The target is the SIRV coat protein, with the sequence: MQTNVPKFTAVAEQVSAVLSQYGITGPNRAIYQGFGLKVARALNRLGGGPALVNMINGLKAYYISAFNANPTVLDAVTDIITGSPTGYVSGGSGHHHHHH

The starting nanobody, numbered sequentially rather than by an antibody scheme, is: QVQLQESGGGLVQAGGSLTLSCAVSGLSLRNALMGWFRQAPGKEREFVAAIFVKIDFTYYTDSVKGRFTISRDNAKNTVFLQMNSLKPEDTAVYYCAAEDLLSTDDDDYGDDFDYWGQGTQVTVSS

Co-folded model of the target and the binder:
Amino acid sequence: MQTNVPKFTAVAEQVSAVLSQYGITGPNRAIYQGFGLKVARALNRLGGGPALVNMINGLKAYYISAFNANPTVLDAVTDIITGSPTGYVSGGSGHHHHHH
Amino acid sequence: QVQLQESGGGLVQAGGSLTLSCAVSGLSLRNALMGWFRQAPGKEREFVAAIFVKIDFTYYTDSVKGRFTISRDNAKNTVFLQMNSLKPEDTAVYYCAAEDLLSTDDDDYGDDFDYWGQGTQVTVSS
């Protein structure tokens, strides 16, 4: 298990593997690569715990709203970057504060 | 060039309130993740609060939840931190930080937010 923040090259390779599994091609791949970098930065800054969960949930919600990103793919990218399916895999069922 | 300027810091008695402001130039808040961080003497900088402006999604570190509120005024391109029920433990330099969610910086993954202010001192006396 890695406790270190992934290097940029490692993040890009991990995300690319997920995108290939889900058949994501063309310019849509850049959306998920951008998301993966943001998740990796959040992991480095926050380390773990509820603050990290909330940040990742905010990122997922933003990418869905701004780019119409597929939540299942966002979850898979999150899992490979954080190195654990716990807490971050639960399909966005975590709690977060929002109003519209 | 993106600049963040904090203001509103000062000396306040325990139990008091302060509102910090972060004026942003060179970046529209609309597609930003805006955050507040703080650093007490001899300690590492720690996360306080953040807002995903477009979707009005906010979150806080546990020690400030219920006491601090992050908000924004998009017309003034300004983010605020309302701090209530202040404690001596809240004494720190407070930094505003911004991340442009439409931009990726390939050299900066795993690092801090893209842009930082110079900080404003908050001192809470007992």
């Amino acid at each position: 298990m890695q406790t270190n923040v992934p290097k940029f090259t490692a993040v890009a390779e991990q995300v690319s593997a997920v995108l290939s599994q889900y058949g994501i091609t063309g310019p849509n791949r850049a959306i998920y690569q951008g998301f993966g970098l943001k998740v990796a930065r959040a992991l480095n800054r926050l380390g773990g715990g509820p603050a990290l969960v909330n940040m990742i949930n905010g990122l997922k919600a933003y990418y869905i709203s701004a780019f119409n990103a597929n939540p299942t793919v966002l979850d898979a990218v999150t899992d490979i970057i954080t190195g654990s399916p716990t807490g971050y895999v639960s399909g966005g069922s975590g709690h977060h504060h929002h109003h519209h | 060039q993106v600049q963040l300027q904090e203001s509103g810091g000062g000396l306040v008695q325990a139990g008091g309130s302060l509102t910090l402001s972060c004026a942003v130039s060179g970046l529209s808040l609309r597609n930003a993740l805006m955050g507040w961080f703080r650093q007490a003497p001899g300690k590492e900088r720690e996360f306080v609060a953040a807002i995903f402006v477009k979707i009005d999604f906010t979150y806080y570190t546990d020690s400030v939840k219920g006491r601090f509120t992050i908000s924004r005024d998009n017309a003034k391109n300004t983010v605020f931190l309302q701090m209530n029920s202040l404690k001596p433990e809240d004494t720190a330099v407070y930094y505003c930080a911004a991340e442009d969610l439409l931009s990726t910086d390939d050299d900066d993954y795993g690092d801090d937010f893209d842009y930082w202010g110079q900080g404003t001192q908050v001192t809470v006396s007992s």

All structures and binding effects described here are inferred by computation, not observed in experiments.

The first mutant, F57Y in the binder's CDR2, is predicted to boost affinity for the target. The starting design cannot be placed reliably on the target, whereas Y57 hydrogen-bonds to the backbone of target N54 and rests against target G58. Tyrosine adds only a hydroxyl to phenylalanine, so the new bond plausibly helps anchor the loop. This mutant becomes the current lead.

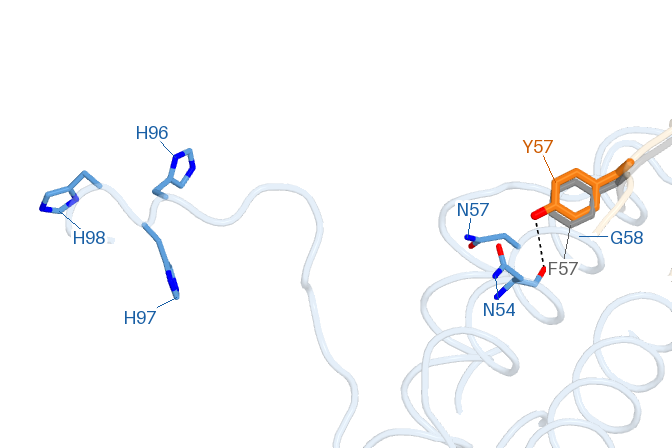
F57Y is shown near target N54, N57 and G58, with the old side chain gray, the new one orange and target residues blue. Throughout, dashed lines are the polar contacts of just the one model drawn; some don't hold up in repeat predictions, and the text doesn't count them.

Y109V, in CDR3, is expected to leave the binder holding the target about as tightly. The tyrosine lies against target K7 and F8 and hydrogen-bonds to the backbone from P6 to F8. Valine loses those bonds but adds packing with target L37, A40 and R41, plus a backbone hydrogen bond to R41. Gains and losses may cancel, and the swap is not kept.

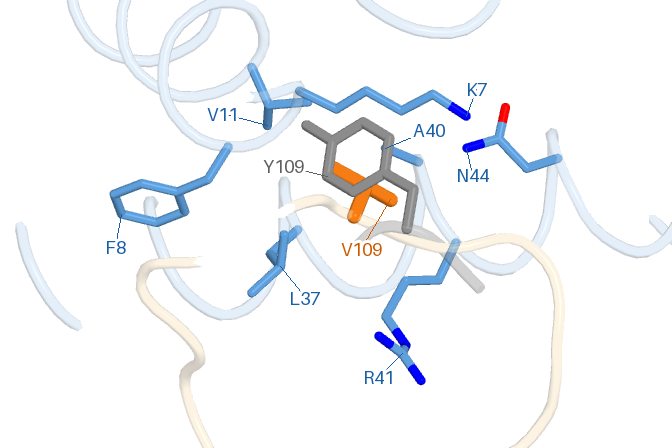
Y109V is shown with target K7, F8, L37, A40 and R41.

D105G is likely neutral for predicted binding, relative to the current lead. Aspartate and glycine both only graze target L37, suggesting that this CDR3 side chain contributes little. D105 stays.

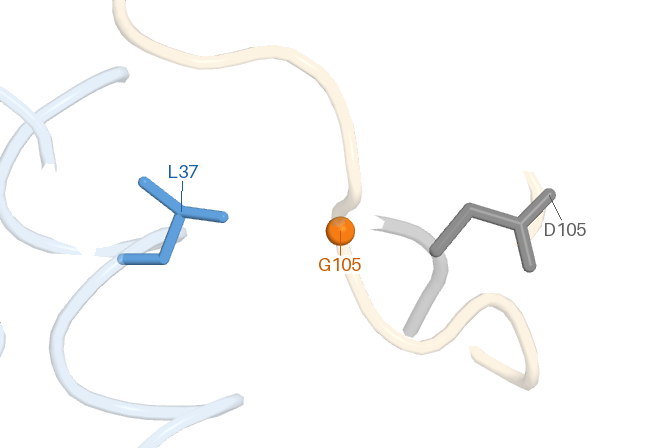
D105G is shown beside target L37, with the old binder laid onto the new pose.

It would seem that D106Y, the next position along, leaves predicted affinity much higher. Where aspartate hardly reaches target F8, tyrosine packs against target F8, K38 and R41 and hydrogen-bonds to K38. Binder F113 also gains contact with target M55. Tyrosine probably suits this patch because its ring can lie against both an aromatic residue and the long stems of basic side chains while still offering a polar group. The current lead is now F57Y/D106Y.

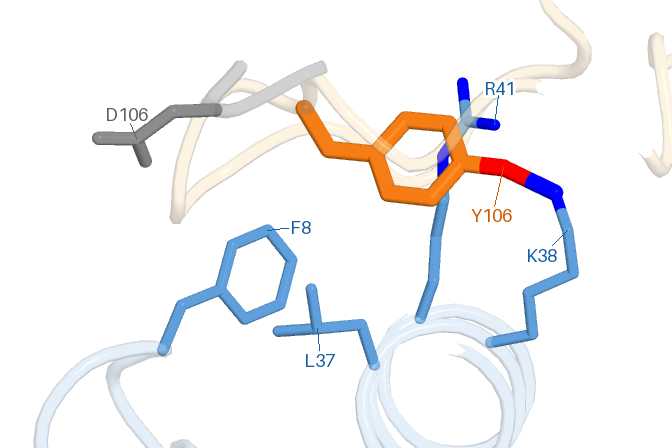
D106Y is shown among target F8, L37, K38 and R41, with the old binder overlaid on the new pose.

Carrying Y106L, the modelled complex appears less stable than the current lead. Leucine contacts target F8 and L37 but gives up K38 and R41. Among other changes, the salt bridge from binder E99 to target R45 disappears, although binder D112 now meets R45. Hydrophobicity alone seems insufficient here, and Y106 is retained.

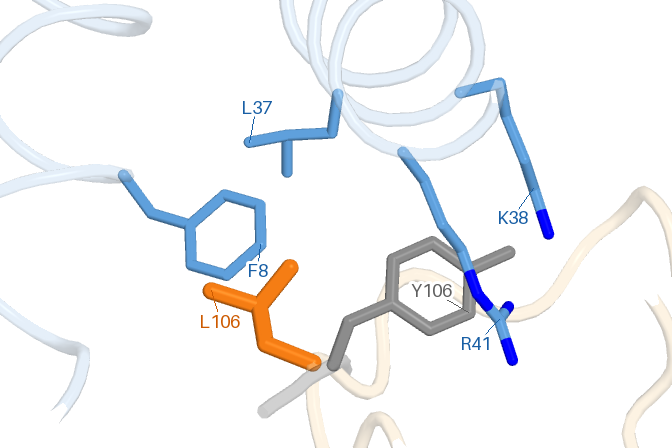
Y106L is shown with target F8, L37, K38 and R41.

The Y106P mutant's predicted affinity is lower than that of the current lead. Proline merely brushes target F8 and L37, presumably lacking the reach and polar group needed to engage K38 and R41. Added packing of binder Y109 against target L37 and R41 does not compensate, and the swap is dropped.

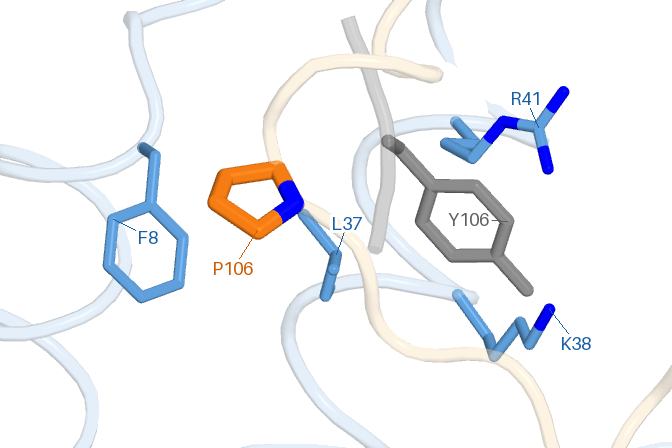
Y106P is shown with target F8, L37, K38 and R41.

The F52M swap in CDR2 severely compromises predicted affinity. Phenylalanine covers target M55, G58 and L59, a largely nonpolar stretch of helix. The mutant has no dependable pose, so its contacts cannot be compared. A flat, rigid ring may fit over the glycine better than flexible methionine does, and F52 stays.

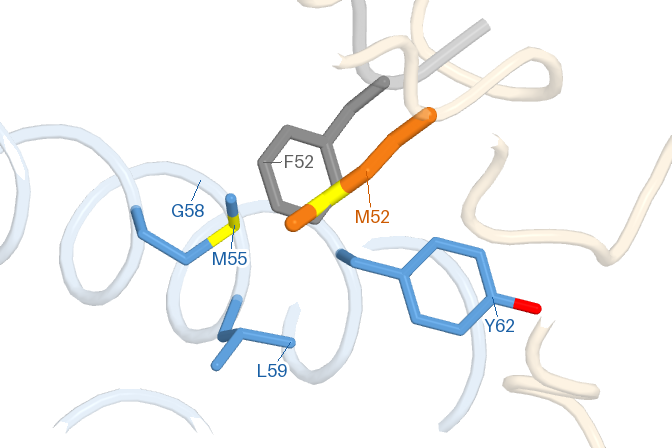
F52M is shown with target M55, G58, L59 and Y62.

I55V, also in CDR2, is expected to leave the binder gripping the target far more tightly. Both side chains sit against target A61 and Y62, so the local contacts do not explain the gain. Elsewhere, binder Y57 gains packing and a hydrogen bond with target N54, and binder Y109 gains packing with target F8, while binder F113 leaves target M55. Perhaps the smaller residue lets the loop settle better. The current lead becomes I55V/F57Y/D106Y.

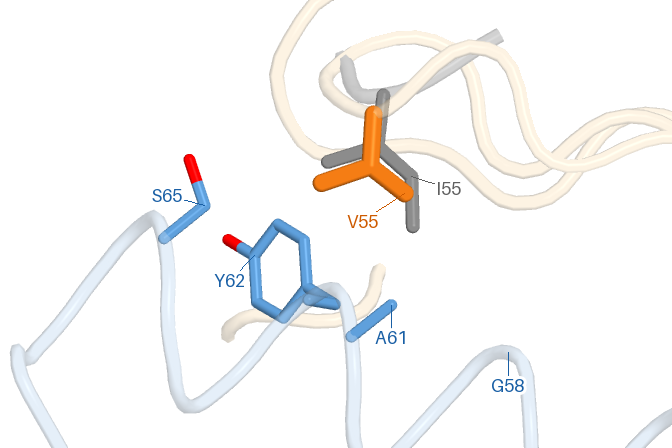
I55V is shown with target G58, A61, Y62 and S65.

Y57S is computed to be highly detrimental to binding, relative to the current lead. Tyrosine spans target N54, N57 and G58 and hydrogen-bonds to N54, whereas serine only skims target A61. Binder V55 also loses target Y62, despite new contacts elsewhere. Since phenylalanine and serine both fall short, this position appears to need the ring and hydroxyl together. Y57 is kept.

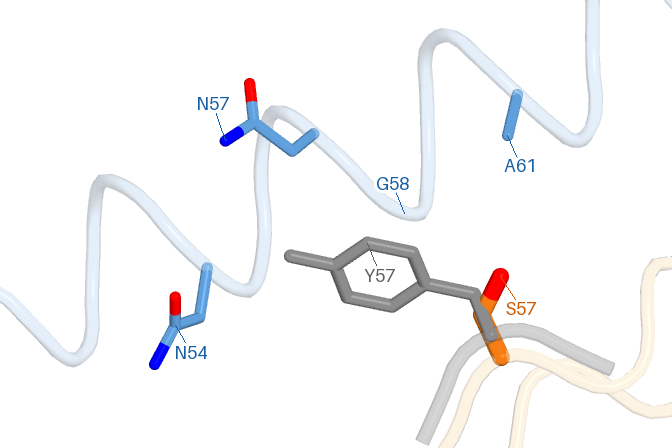
Y57S is shown with target N54, N57, G58 and A61.

It would seem that G110K, in CDR3, leaves predicted affinity about where it was. Glycine's backbone hydrogen bond to target N44 gives way to a glancing contact with target R45. New packing of binder T104 with target L37, and binder D112 with target R45, may offset the loss. The current lead is unchanged.

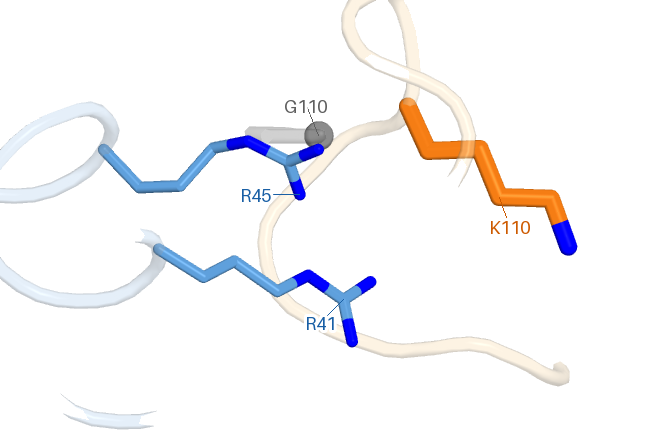
G110K is shown near target R41 and R45.

With L101W in CDR3, the modelled complex appears far less stable than the current lead. Leucine nestles against target Y62, but with tryptophan no reliable binding arrangement emerges. The larger side chain may simply not fit, though there are no contacts to confirm this. L101 stays.

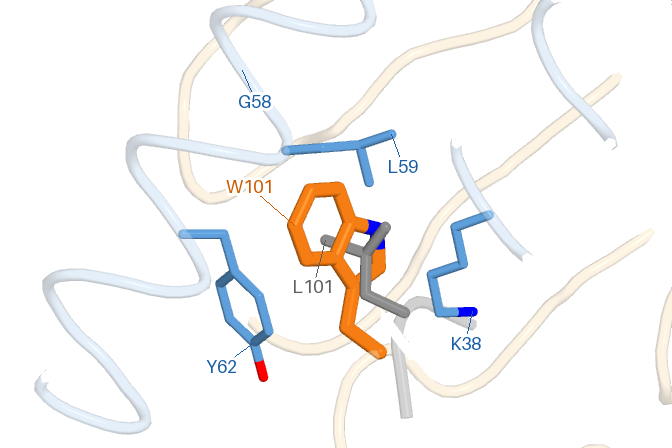
L101W is shown with target K38, G58, L59 and Y62.

Seemingly, the D108M mutant's computed affinity matches that of the current lead. At this CDR3 position, methionine turns a marginal contact with target F8 into packing with F8 and A40. However, binder Y109 loses its own packing with target F8, and binder T104 loses target G34. Contact seems to be redistributed rather than added, and the swap is set aside.

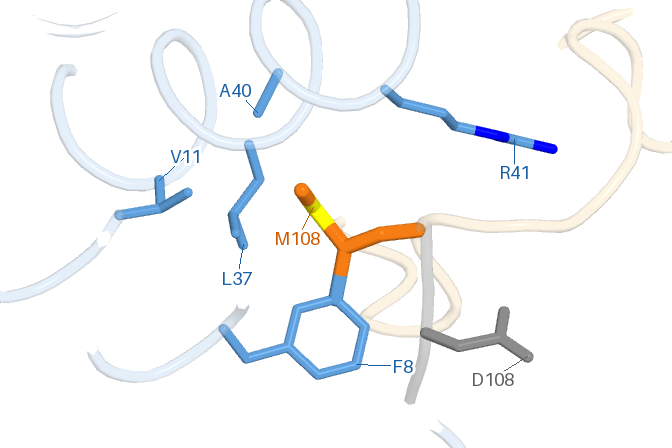
D108M is shown with target F8, V11, L37, A40 and R41, with the old binder laid onto the new pose.

The D111T swap largely spares predicted affinity. Aspartate lies at the fringe of target R45, and threonine at the fringe of target N44 and R45. With no salt bridge to lose, this CDR3 charge appears dispensable. The current lead stands.

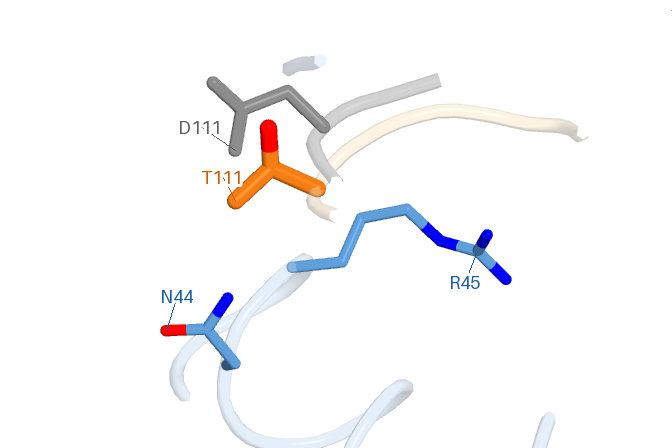
D111T is shown near target N44 and R45.

K54H, in CDR2, is expected to leave binding about as tight. Lysine stretches across target Y62, S65 and A66, while histidine keeps the Y62 packing and hydrogen-bonds to S65. The polar bond plausibly makes up for the narrower footprint, and binder K54 remains.

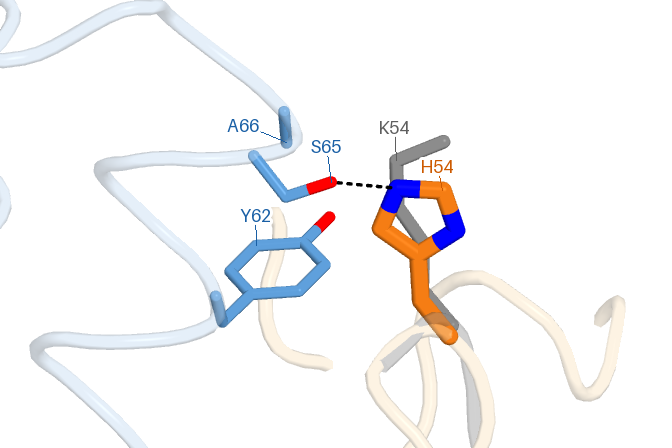
K54H is shown with target Y62, S65 and A66.

D114S, in CDR3, is likely neutral for modelled binding. Aspartate forms a salt bridge with target R41, whereas serine makes no lasting contact, and the pose shifts. Binder D111 takes over the salt bridge to target R45 from binder E99, and binder N31 gains packing with target Y62, while contacts to target K38 and G34 are lost. The acidic loop may have enough alternative partners to compensate. The swap is not adopted.

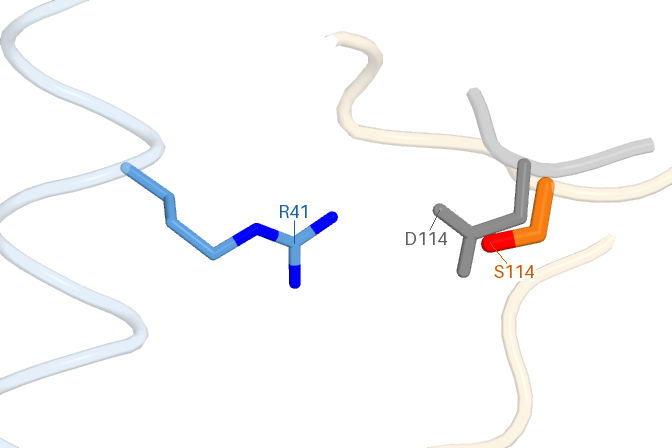
D114S is shown beside target R41.

It would seem that D100G, in CDR3, leaves predicted affinity much lower. Both residues make a backbone hydrogen bond to target K38, so the contacts do not explain the drop. One possibility is that glycine loosens the loop, making its bound shape costlier to adopt. D100 is retained.

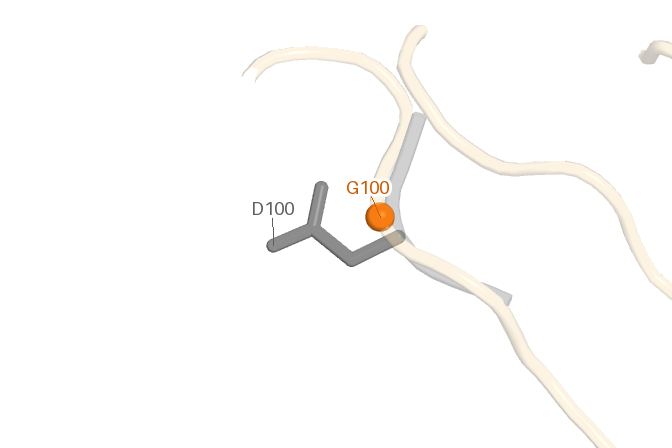
D100G is shown with no target residue close enough to be drawn.

The best design overall is I55V/F57Y/D106Y, which has a confidently modelled interface and is predicted to bind far better than the start: QVQLQESGGGLVQAGGSLTLSCAVSGLSLRNALMGWFRQAPGKEREFVAAIFVKVDYTYYTDSVKGRFTISRDNAKNTVFLQMNSLKPEDTAVYYCAAEDLLSTDYDDYGDDFDYWGQGTQVTVSS

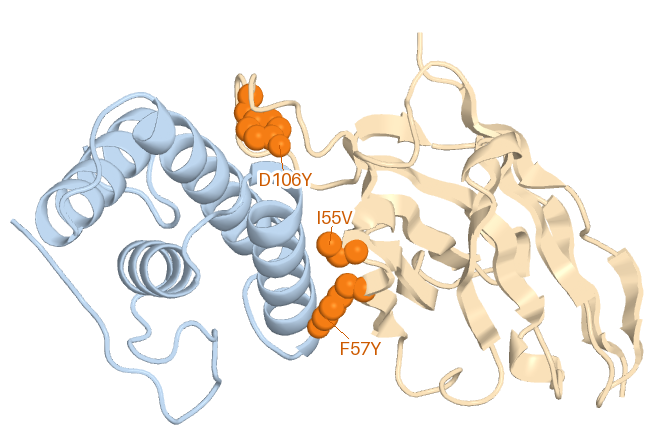
The whole final complex is shown with the target pale blue, the binder pale orange and the side chains that differ from the start as orange spheres.

The predictions favor a binder that engages two regions of this target. Along the target's helical stretch from N54 to F67, they favor an aromatic ring at binder position 52, a compact valine at 55, a tyrosine that both packs and hydrogen-bonds at 57, and a moderately sized leucine at 101. Around target F8, K38, R41 and R45, they favor tyrosine at binder position 106, combining reach with a polar group. Salt bridges from binder E99 and D114 accompany it, and D100 is best preserved.

Binder positions 54, 105, 108 to 111 and 114 each tolerate the swap tried there without predicted benefit. The changes to avoid are removing the ring at 52, losing either ring or hydroxyl at 57, placing a shorter, nonaromatic residue at 106, enlarging 101 to tryptophan, and introducing glycine at 100.